An arginine at the very end of the target, a DUF5678 domain-containing protein from Cyanophyceae, marked the binding site, which also took in a hydrophobic helix face and nearby strands and loops. The binder was an antibody Fv.

Target: MSMSEISVEELAGILEKDNQWLADHYDDLIQKYPGKTVAIENGEVVAVGNDYGDVYRPFLKEKRLVMPLVVEVPHPDDRHDGVLLSFR

Starting design: VH: EVQLVESGGGLVQPGGSLRLSCAASGFQFSYFDMHWVRQAPGKGLEWVASIELVLGRTSYADSVKGRFTISADTSKNTAYLQMNSLRAEDTAVYYCAREHPYGRGILPDDDDYDGIYWGQGTLVTVSS VL: DIQMTQSPSSLSASVGDRVTITCRASQSIFSKLAWYQQKPGKAPKLLIYSASFLQSGVPSRFSGSRSGTDFTLTISSLQPEDFATYYCQQYRVYPYTFGQGTKVEIK

Computed backbone of the complex, before any changes:
């Protein structure tokens, strides 16, 4: 795959923006999508599923330049166990 | 073909220093996360350090913090592990590994790239 | 830190047997778990990522599953080339941690 169409600096900006959006909306995701996996792009949930791979694999097949942020959302009873650290 | 080639291992006395290198080829180095993982003779695997080249973040195992420094030179497609104040318990085969940032990064050009690739390892022996 | 408890430490099995190796995380890691195979003198080889997804080029007799914090690697019909040590690894949070390994011996 060629990454020449986006610079490392541009990619870093996208990732930082997505990380900030997730931090700001995490509680909302837990309320709306408990126990689901979601894909997030440009501040919108663009896919929802029960399994990480079922959400993620279609995007891999599209051979996209930049992947959406795919997040496994905890049930409310499981929140606060260090979930934000899993997004490295 | 993705290749990771470690070098720089050898015999060193306690308190000494070594710098390990991981020469990368076959992929766009600057877009990946790089890790060092070690394995003491006859023992299991231990993560040592990581560098995320897109975000510029580094992380270290507690056992090596303050003594080891991970770095990279993107112009040479090479990651490094500077190891100072070496101890006998640092004796191990040191592997470098590439992690594809699935959900966060840019996909490789072919599908056999979708995972973690490891180099062959380089042996570090710390002994008096 | 997340402790990964792997069992058994070793096992002996015959060619054709179904082999199951388990790994338990001390706290939630979601599906951020990998399984590796390591043969003597070689670097580890990725078998399974995201708990249940087969890495490209890995034979289909290998599979992974998850129930909560319990993870399972299954070899449906053991082959002579499957003699190796198997490790699980969580990659949800730093420090990444590995199970202690399971040595599989072929009778």
């Amino acid at each position: 795959m060629s990454m020449s169409e986006i610079s490392v600096e541009e990619l870093a900006g996208i990732l930082e923006k997505d990380n900030q959006w997730l931090a700001d909306h995490y509680d909302d995701l837990i309320q709306k999508y408990p126990g689901k996996t979601v894909a997030i792009e440009n501040g919108e949930v663009v896919a929802v599923g029960n399994d990480y791979g079922d959400v993620y694999r279609p995007f891999l097949k599209e051979k996209r330049l930049v992947m959406p942020l795919v997040v496994e959302v905890p049930h409310p009873d499981d929140r606060h166990d260090g979930v934000l650290l899993s997004f490295r | 073909e993705v290749q990771l080639v470690e070098s720089g291992g050898g015999l060193v006395q306690p308190g000494g220093s070594l710098r390990l290198s991981c020469a990368a080829s076959g992929f766009q180095f600057s877009y990946f996360d790089m890790h060092w993982v070690r394995q003491a003779p006859g023992k299991g695997l231990e993560w040592v350090a990581s560098i995320e080249l897109v975000l510029g973040r580094t992380s270290y195992a507690d056992s090596v913090k303050g003594r080891f420094t991970i770095s990279a030179d993107t112009s040479k497609n090479t990651a490094y592990l500077q190891m100072n104040s070496l101890r006998a318990e640092d004796t191990a085969v040191y592997y470098c590994a590439r992690e594809h940032p699935y959900g966060r990064g840019i996909l490789p050009d072919d599908d056999d790239y979708d995972g973690i690739y490891w180099g062959q390892g380089t042996l570090v022996t710390v002994s008096s | 830190d997340i402790q990964m408890t792997q069992s058994p430490s070793s096992l002996s099995a015959s060619v054709g047997d179904r082999v199951t190796i388990t790994c338990r995380a001390s706290q939630s890691i979601f599906s951020k778990l990998a399984w590796y195979q390591q043969k003597p003198g070689k670097a580890p080889k990725l078998l399974i990522y995201s708990a249940s997804f087969l890495q490209s080029g890995v034979p289909s007799r290998f599979s992974g599953s998850r129930s909560g914090t319990d993870f399972t690697l299954t070899i449906s019909s053991l082959q002579p080339e499957d003699f190796a040590t198997y490790y699980c690894q969580q990659y949800r949070v730093y420090p990444y941690t590995f199970g202690q390994g399971t040595k599989v011996e072929i009778k």

Numbering runs sequentially along each chain; binder residues are labelled VH or VL, and unlabelled residues are the target's. All structures and outcomes were computed, and none was checked at the bench.

At the start, that arginine, Arg88, formed a salt bridge with VH Glu99, and Glu72 formed another with VL Arg66. VH Tyr31, VH Val54 and VH Leu55 covered the helix from Val8 to Glu16.

## Round 1

Editing VL phenylalanine 30 to serine left predicted binding about the same. The CDR-L1 ring had rested on Glu72, Pro74 and Val83. Serine kept only Glu72, hydrogen-bonding to it as VL Ser31 stopped doing so, while VL Lys32 gained bonds to Tyr52 and the Arg88 backbone. Polar gains may have offset lost packing. The edit was not kept.

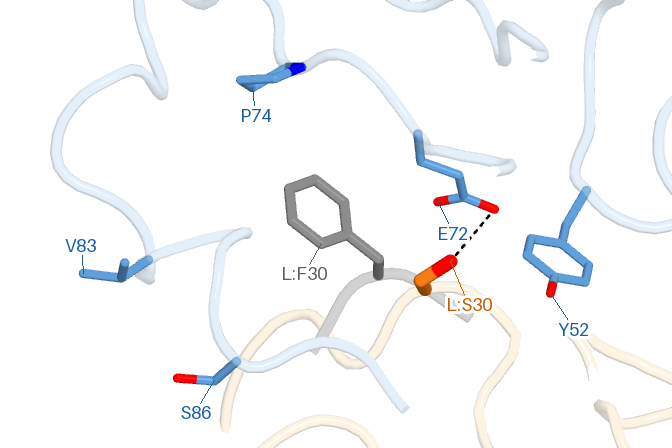
VL phenylalanine 30 to serine near Glu72, Pro74 and Val83, with the old side chain gray, the new one orange and target residues blue. In every panel, a dashed line is a polar contact in that particular model; the text goes by what most predictions agree on, which may be fewer bonds.

## Round 2

VH arginine 104 to lysine, with VL phenylalanine 53 to valine, was disfavored by the calculation and dropped. The arginine had lain against Leu15, and the phenylalanine against Gly53 and Arg57. The variant could not be placed reliably, so lost packing from the smaller side chains was only a possible explanation.

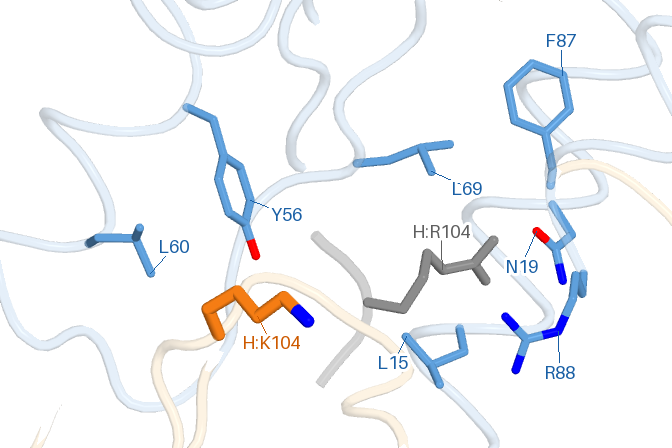
VH arginine 104 to lysine, overlaid on the earlier pose near Leu15, Asn19 and Leu69.

## Round 3

VH leucine 53 to isoleucine made little predicted difference and was set aside. This CDR-H2 leucine had only grazed Val8, and isoleucine found no lasting contact. The position seemed peripheral, although some packing on Leu11 and Ala12 and a hydrogen bond to Tyr56 disappeared elsewhere.

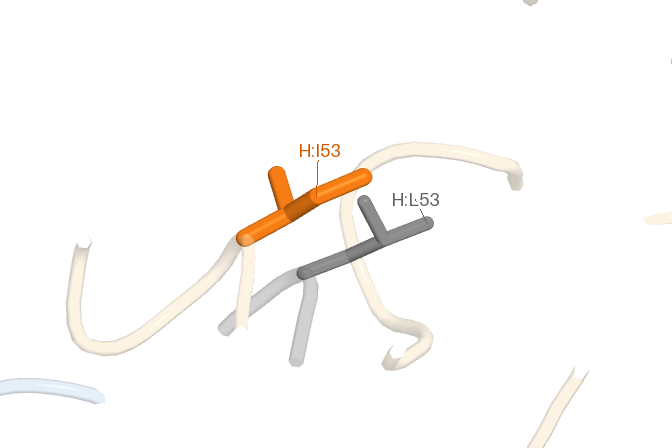
VH leucine 53 to isoleucine, with no target residue near enough to draw.

## Round 4

With VL phenylalanine 30 to tryptophan and VL tyrosine 96 to tryptophan, the Fv was predicted to bind more tightly. VL Trp30 kept Glu72 but exchanged Pro74 and Val83 for the strand residue Val71, and VL Ser31 lost its hydrogen bonds to Glu72. VL position 96 made no consistent contact before or after. The broader ring at VL position 30 may have suited the strand, but neither edit was tested alone. Both entered the working design.

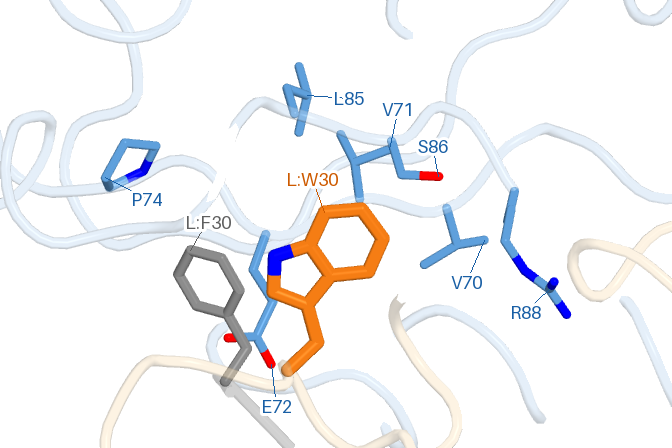
VL phenylalanine 30 to tryptophan beside Val71, Glu72 and Pro74.

## Round 5

The calculation strongly disfavored VH valine 54 to lysine with VH tyrosine 102 to lysine. The valine had sat among Val8, Leu11 and Ala12, and the tyrosine against Leu15 and Phe87. Burying charges on these nonpolar surfaces was probably costly, though no dependable pose emerged to show it. Both were discarded.

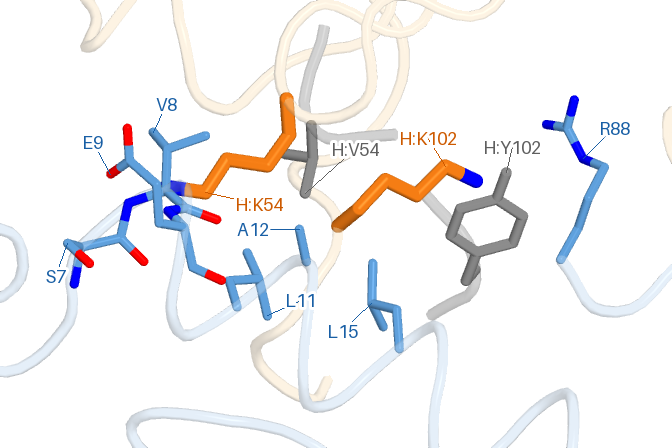
VH valine 54 and VH tyrosine 102, each to lysine, overlaid on the earlier pose near Val8, Leu11, Ala12 and Leu15.

## Round 6

VH tyrosine 102 to phenylalanine plus VL tryptophan 30 to leucine gave a variant predicted to bind more weakly. The pose shifted: VH Phe102 left Leu15 and Phe87 for Tyr52 and Tyr56, and VL Leu30 traded Val71 for Pro74. VL Ser31 regained its bonds to Glu72, but VH Val54 lost Val8 and VH Tyr113 lost Leu60. Either edit could have unsettled the packing, and neither was kept.

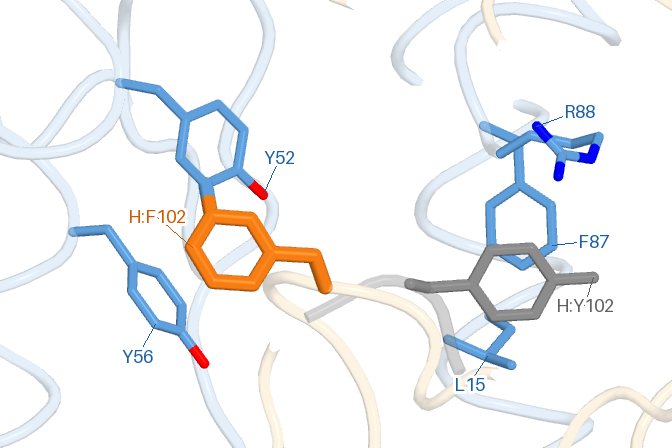
VH tyrosine 102 to phenylalanine among Leu15, Tyr52, Tyr56 and Phe87.

## Round 7

VH isoleucine 106 to leucine and VH tyrosine 113 to phenylalanine were together neutral in the calculation. The isoleucine had packed against Ile6, Leu11 and Leu65, whereas leucine merely brushed Ser4 and Leu65. Lacking a hydroxyl, VH Phe113 lost the bond to the Arg64 backbone, but kept Leu60 and added Tyr56 and Met67. These changes perhaps cancelled, and the working design stood.

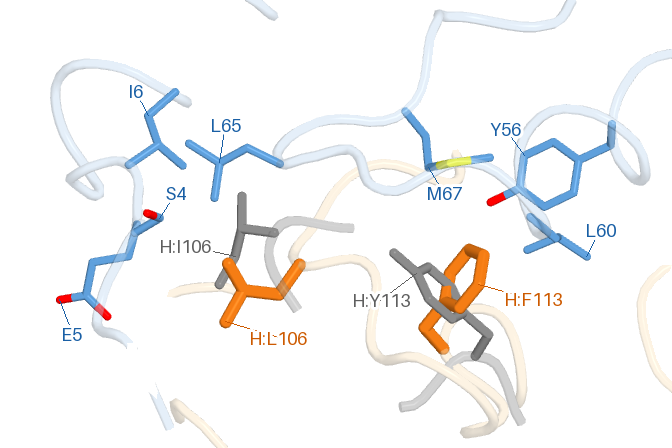
VH isoleucine 106 to leucine and VH tyrosine 113 to phenylalanine near Ile6, Leu60, Leu65 and Met67.

## Round 8

VH tyrosine 102 to glutamine was favored by the calculation and carried forward. Glutamine gave up Leu15, stayed against Phe87 and hydrogen-bonded to the Arg88 backbone. Elsewhere, VH Leu107 gained packing on Leu65, and VL Phe53 on Tyr52. A flexible, neutral amide apparently suited the target's tail better than a ring or a positive charge, although phenylalanine and lysine had been tried only alongside other edits.

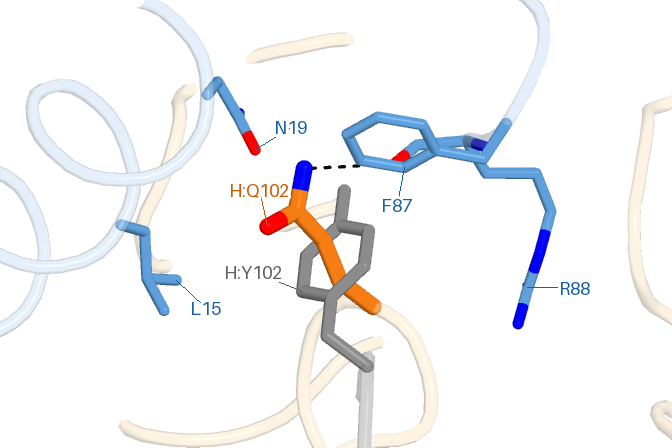
VH tyrosine 102 to glutamine with Leu15, Asn19, Phe87 and Arg88.

## Round 9

After VH tyrosine 31 to phenylalanine and VL valine 93 to leucine, predicted binding hardly moved. VH Phe31 lost the backbone hydrogen bonds to Met3 and Ile6, yet still covered Ile6, Ser7 and Val8 and reached Leu11. VL Leu93 settled against Ser86, which valine had only skimmed. Packing may have compensated for the missing hydroxyl. Neither edit was retained.

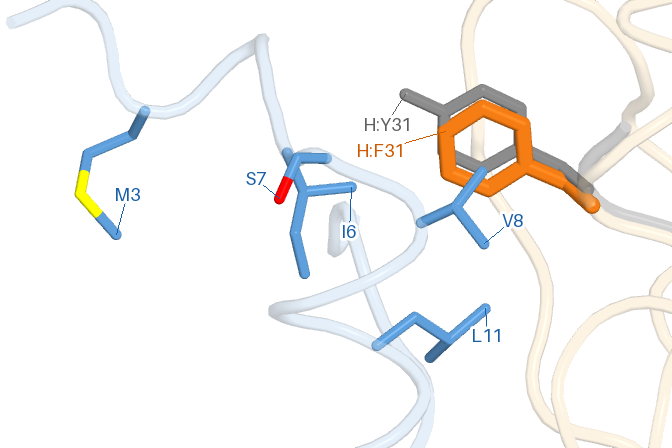
VH tyrosine 31 to phenylalanine beside Met3, Ile6, Val8 and Leu11.

## Round 10

A variant carrying VH arginine 104 to glutamate and VH glycine 105 to phenylalanine was predicted to bind far more weakly and was abandoned. In the working design, the arginine formed a salt bridge with Asp18; glutamate put a negative charge there instead. The glycine's backbone bond to Met67 passed to VH Glu104, while VH Phe105 pressed on Leu11 and Val66, and VH Ile106 lost Leu11. Repulsion and crowding were both plausible causes.

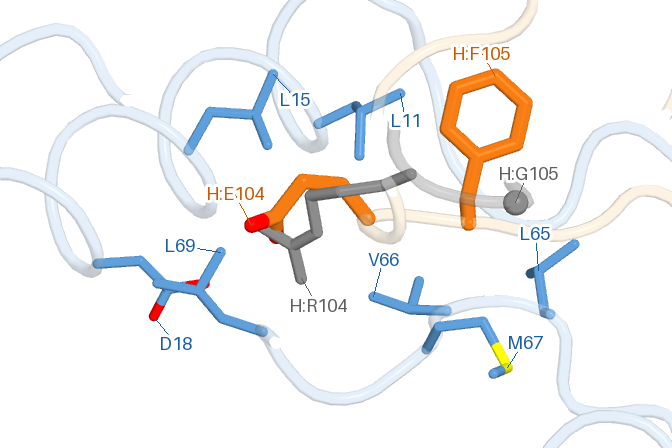
VH arginine 104 to glutamate and VH glycine 105 to phenylalanine near Leu11, Asp18, Val66 and Met67.

## Round 11

VH leucine 107 to serine had no clear effect on predicted binding and was not adopted. Leucine had held Leu65 through packing and a backbone hydrogen bond, and serine kept neither. At Tyr52, a bond from VL Lys32 replaced packing by VL Phe53. The contacts did not readily explain this tolerance.

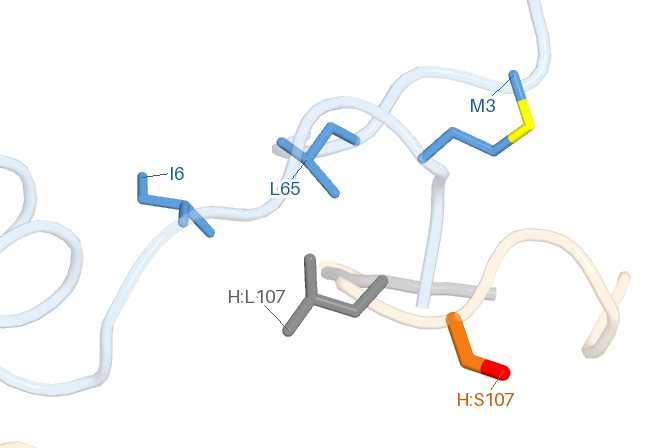
VH leucine 107 to serine near Met3, Ile6 and Leu65.

## Round 12

VL serine 31 to threonine with VL arginine 92 to lysine came out level with the working design in the calculation. Threonine touched Tyr52 as serine had, and lysine exchanged packing on Val83 for a hydrogen bond to the Ser86 backbone. Both edits preserved side-chain character, which may explain the result. Neither was kept.

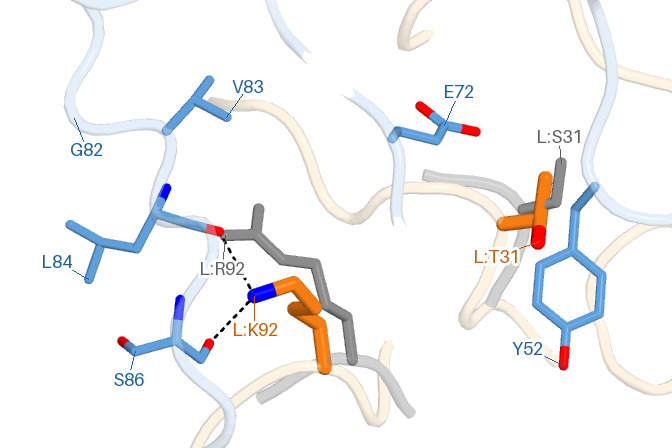
VL serine 31 to threonine and VL arginine 92 to lysine with Tyr52, Val83 and Ser86.

## Round 13

The calculation favored VH glycine 105 to proline together with VH proline 108 to alanine. VH Pro105 preserved the backbone hydrogen bond with Met67 and added packing on Met67 and Tyr56. VH position 108 had no stable contact either way. Nearby, VH Arg104 gained packing on Asp18, and VH Tyr113 on Lys63. The compact proline ring may have steadied CDR-H3 without phenylalanine's bulk, though removing the other proline could also have helped. Both joined the working design.

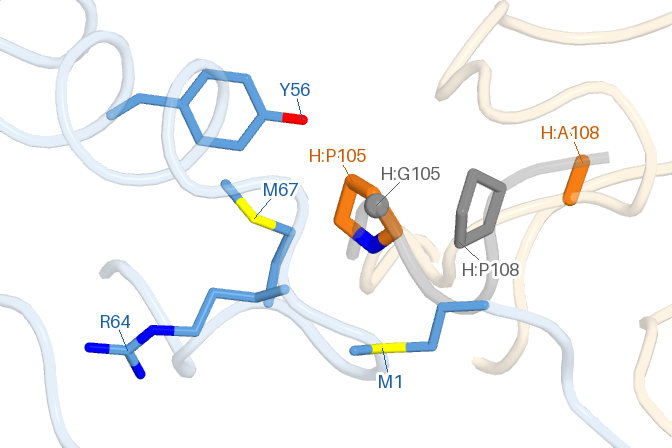
VH glycine 105 to proline and VH proline 108 to alanine near Tyr56, Arg64 and Met67.

## Round 14

Predicted binding was essentially unchanged by VL tyrosine 91 to aspartate, which was not taken up. Both residues hydrogen-bonded to Arg88 through their own backbone, so the side chain probably mattered little.

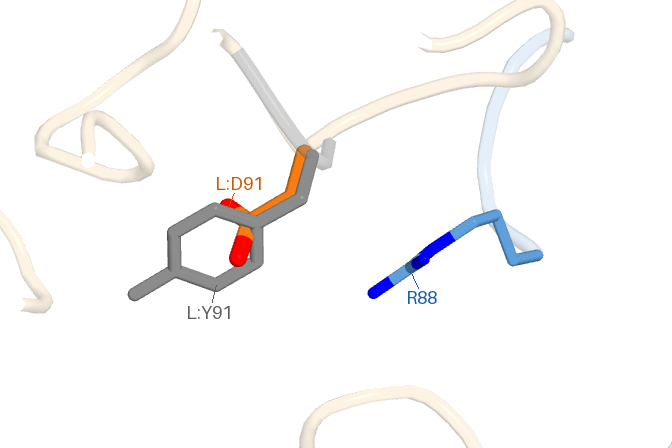
VL tyrosine 91 to aspartate beside Arg88.

## Round 15

VH arginine 57 to lysine plus VH aspartate 114 to leucine was neither favored nor disfavored by the calculation. Neither original residue had a persistent contact; the lysine just reached Arg88, and the leucine Leu60. Such glancing contacts probably added little, and the working design stayed as it was.

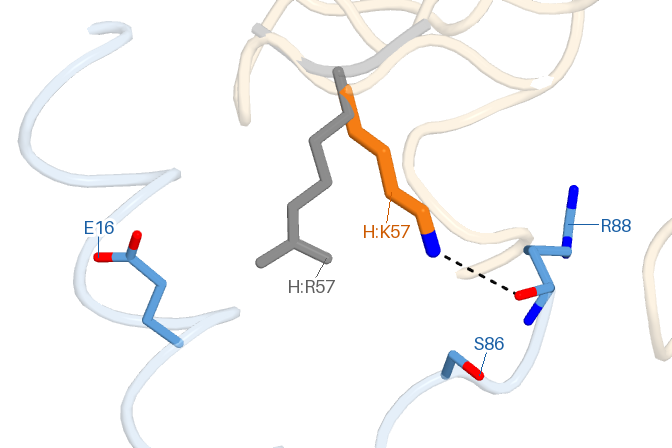
VH arginine 57 to lysine near Glu16, Ser86 and Arg88.

## The resulting design

The best design came from round 13 and was predicted to bind far more tightly than the start. It carried VL Trp30, VL Trp96, VH Gln102, VH Pro105 and VH Ala108, and its interface was modelled with confidence.

Final design: VH: EVQLVESGGGLVQPGGSLRLSCAASGFQFSYFDMHWVRQAPGKGLEWVASIELVLGRTSYADSVKGRFTISADTSKNTAYLQMNSLRAEDTAVYYCAREHPQGRPILADDDDYDGIYWGQGTLVTVSS VL: DIQMTQSPSSLSASVGDRVTITCRASQSIWSKLAWYQQKPGKAPKLLIYSASFLQSGVPSRFSGSRSGTDFTLTISSLQPEDFATYYCQQYRVYPWTFGQGTKVEIK

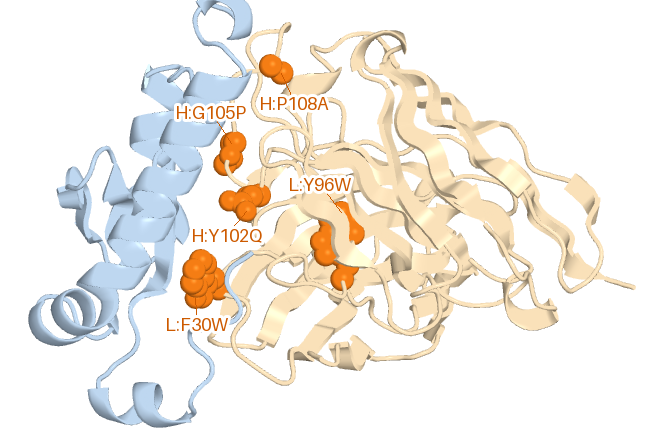
The final complex, with the target pale blue, the binder pale orange and side chains that differ from the start as orange spheres.

## What the predictions favored

The predictions favored a CDR-H3 that linked the target's helix, its Lys63 to Pro68 loop and its tail. A neutral amide suited VH position 102, the only gain traced to a single edit; in the final model it bonded to Asn19 and the Arg88 backbone. VH Arg104 supplied a long, positive side chain for Leu15 and Asp18, and compact VH Pro105 paired with the Met67 backbone.

Around this loop, the favored design kept nonpolar VH Val54 and VH Leu55 on the helix, and aromatic rings at VH position 31 by Val8, VH position 113 by Leu60, VL position 30 by Val71 and VL position 53 along Tyr52 to Leu60. The salt bridges from VH Glu99 to Arg88 and VL Arg66 to Glu72 were present at both start and finish, but were never probed.

The changes to avoid were all seen in paired edits: lysines against the hydrophobic helix face, an acid facing Asp18 with bulk at VH position 105, smaller side chains at VH position 104 and VL position 53, and phenylalanine at VH position 102 with leucine at VL position 30.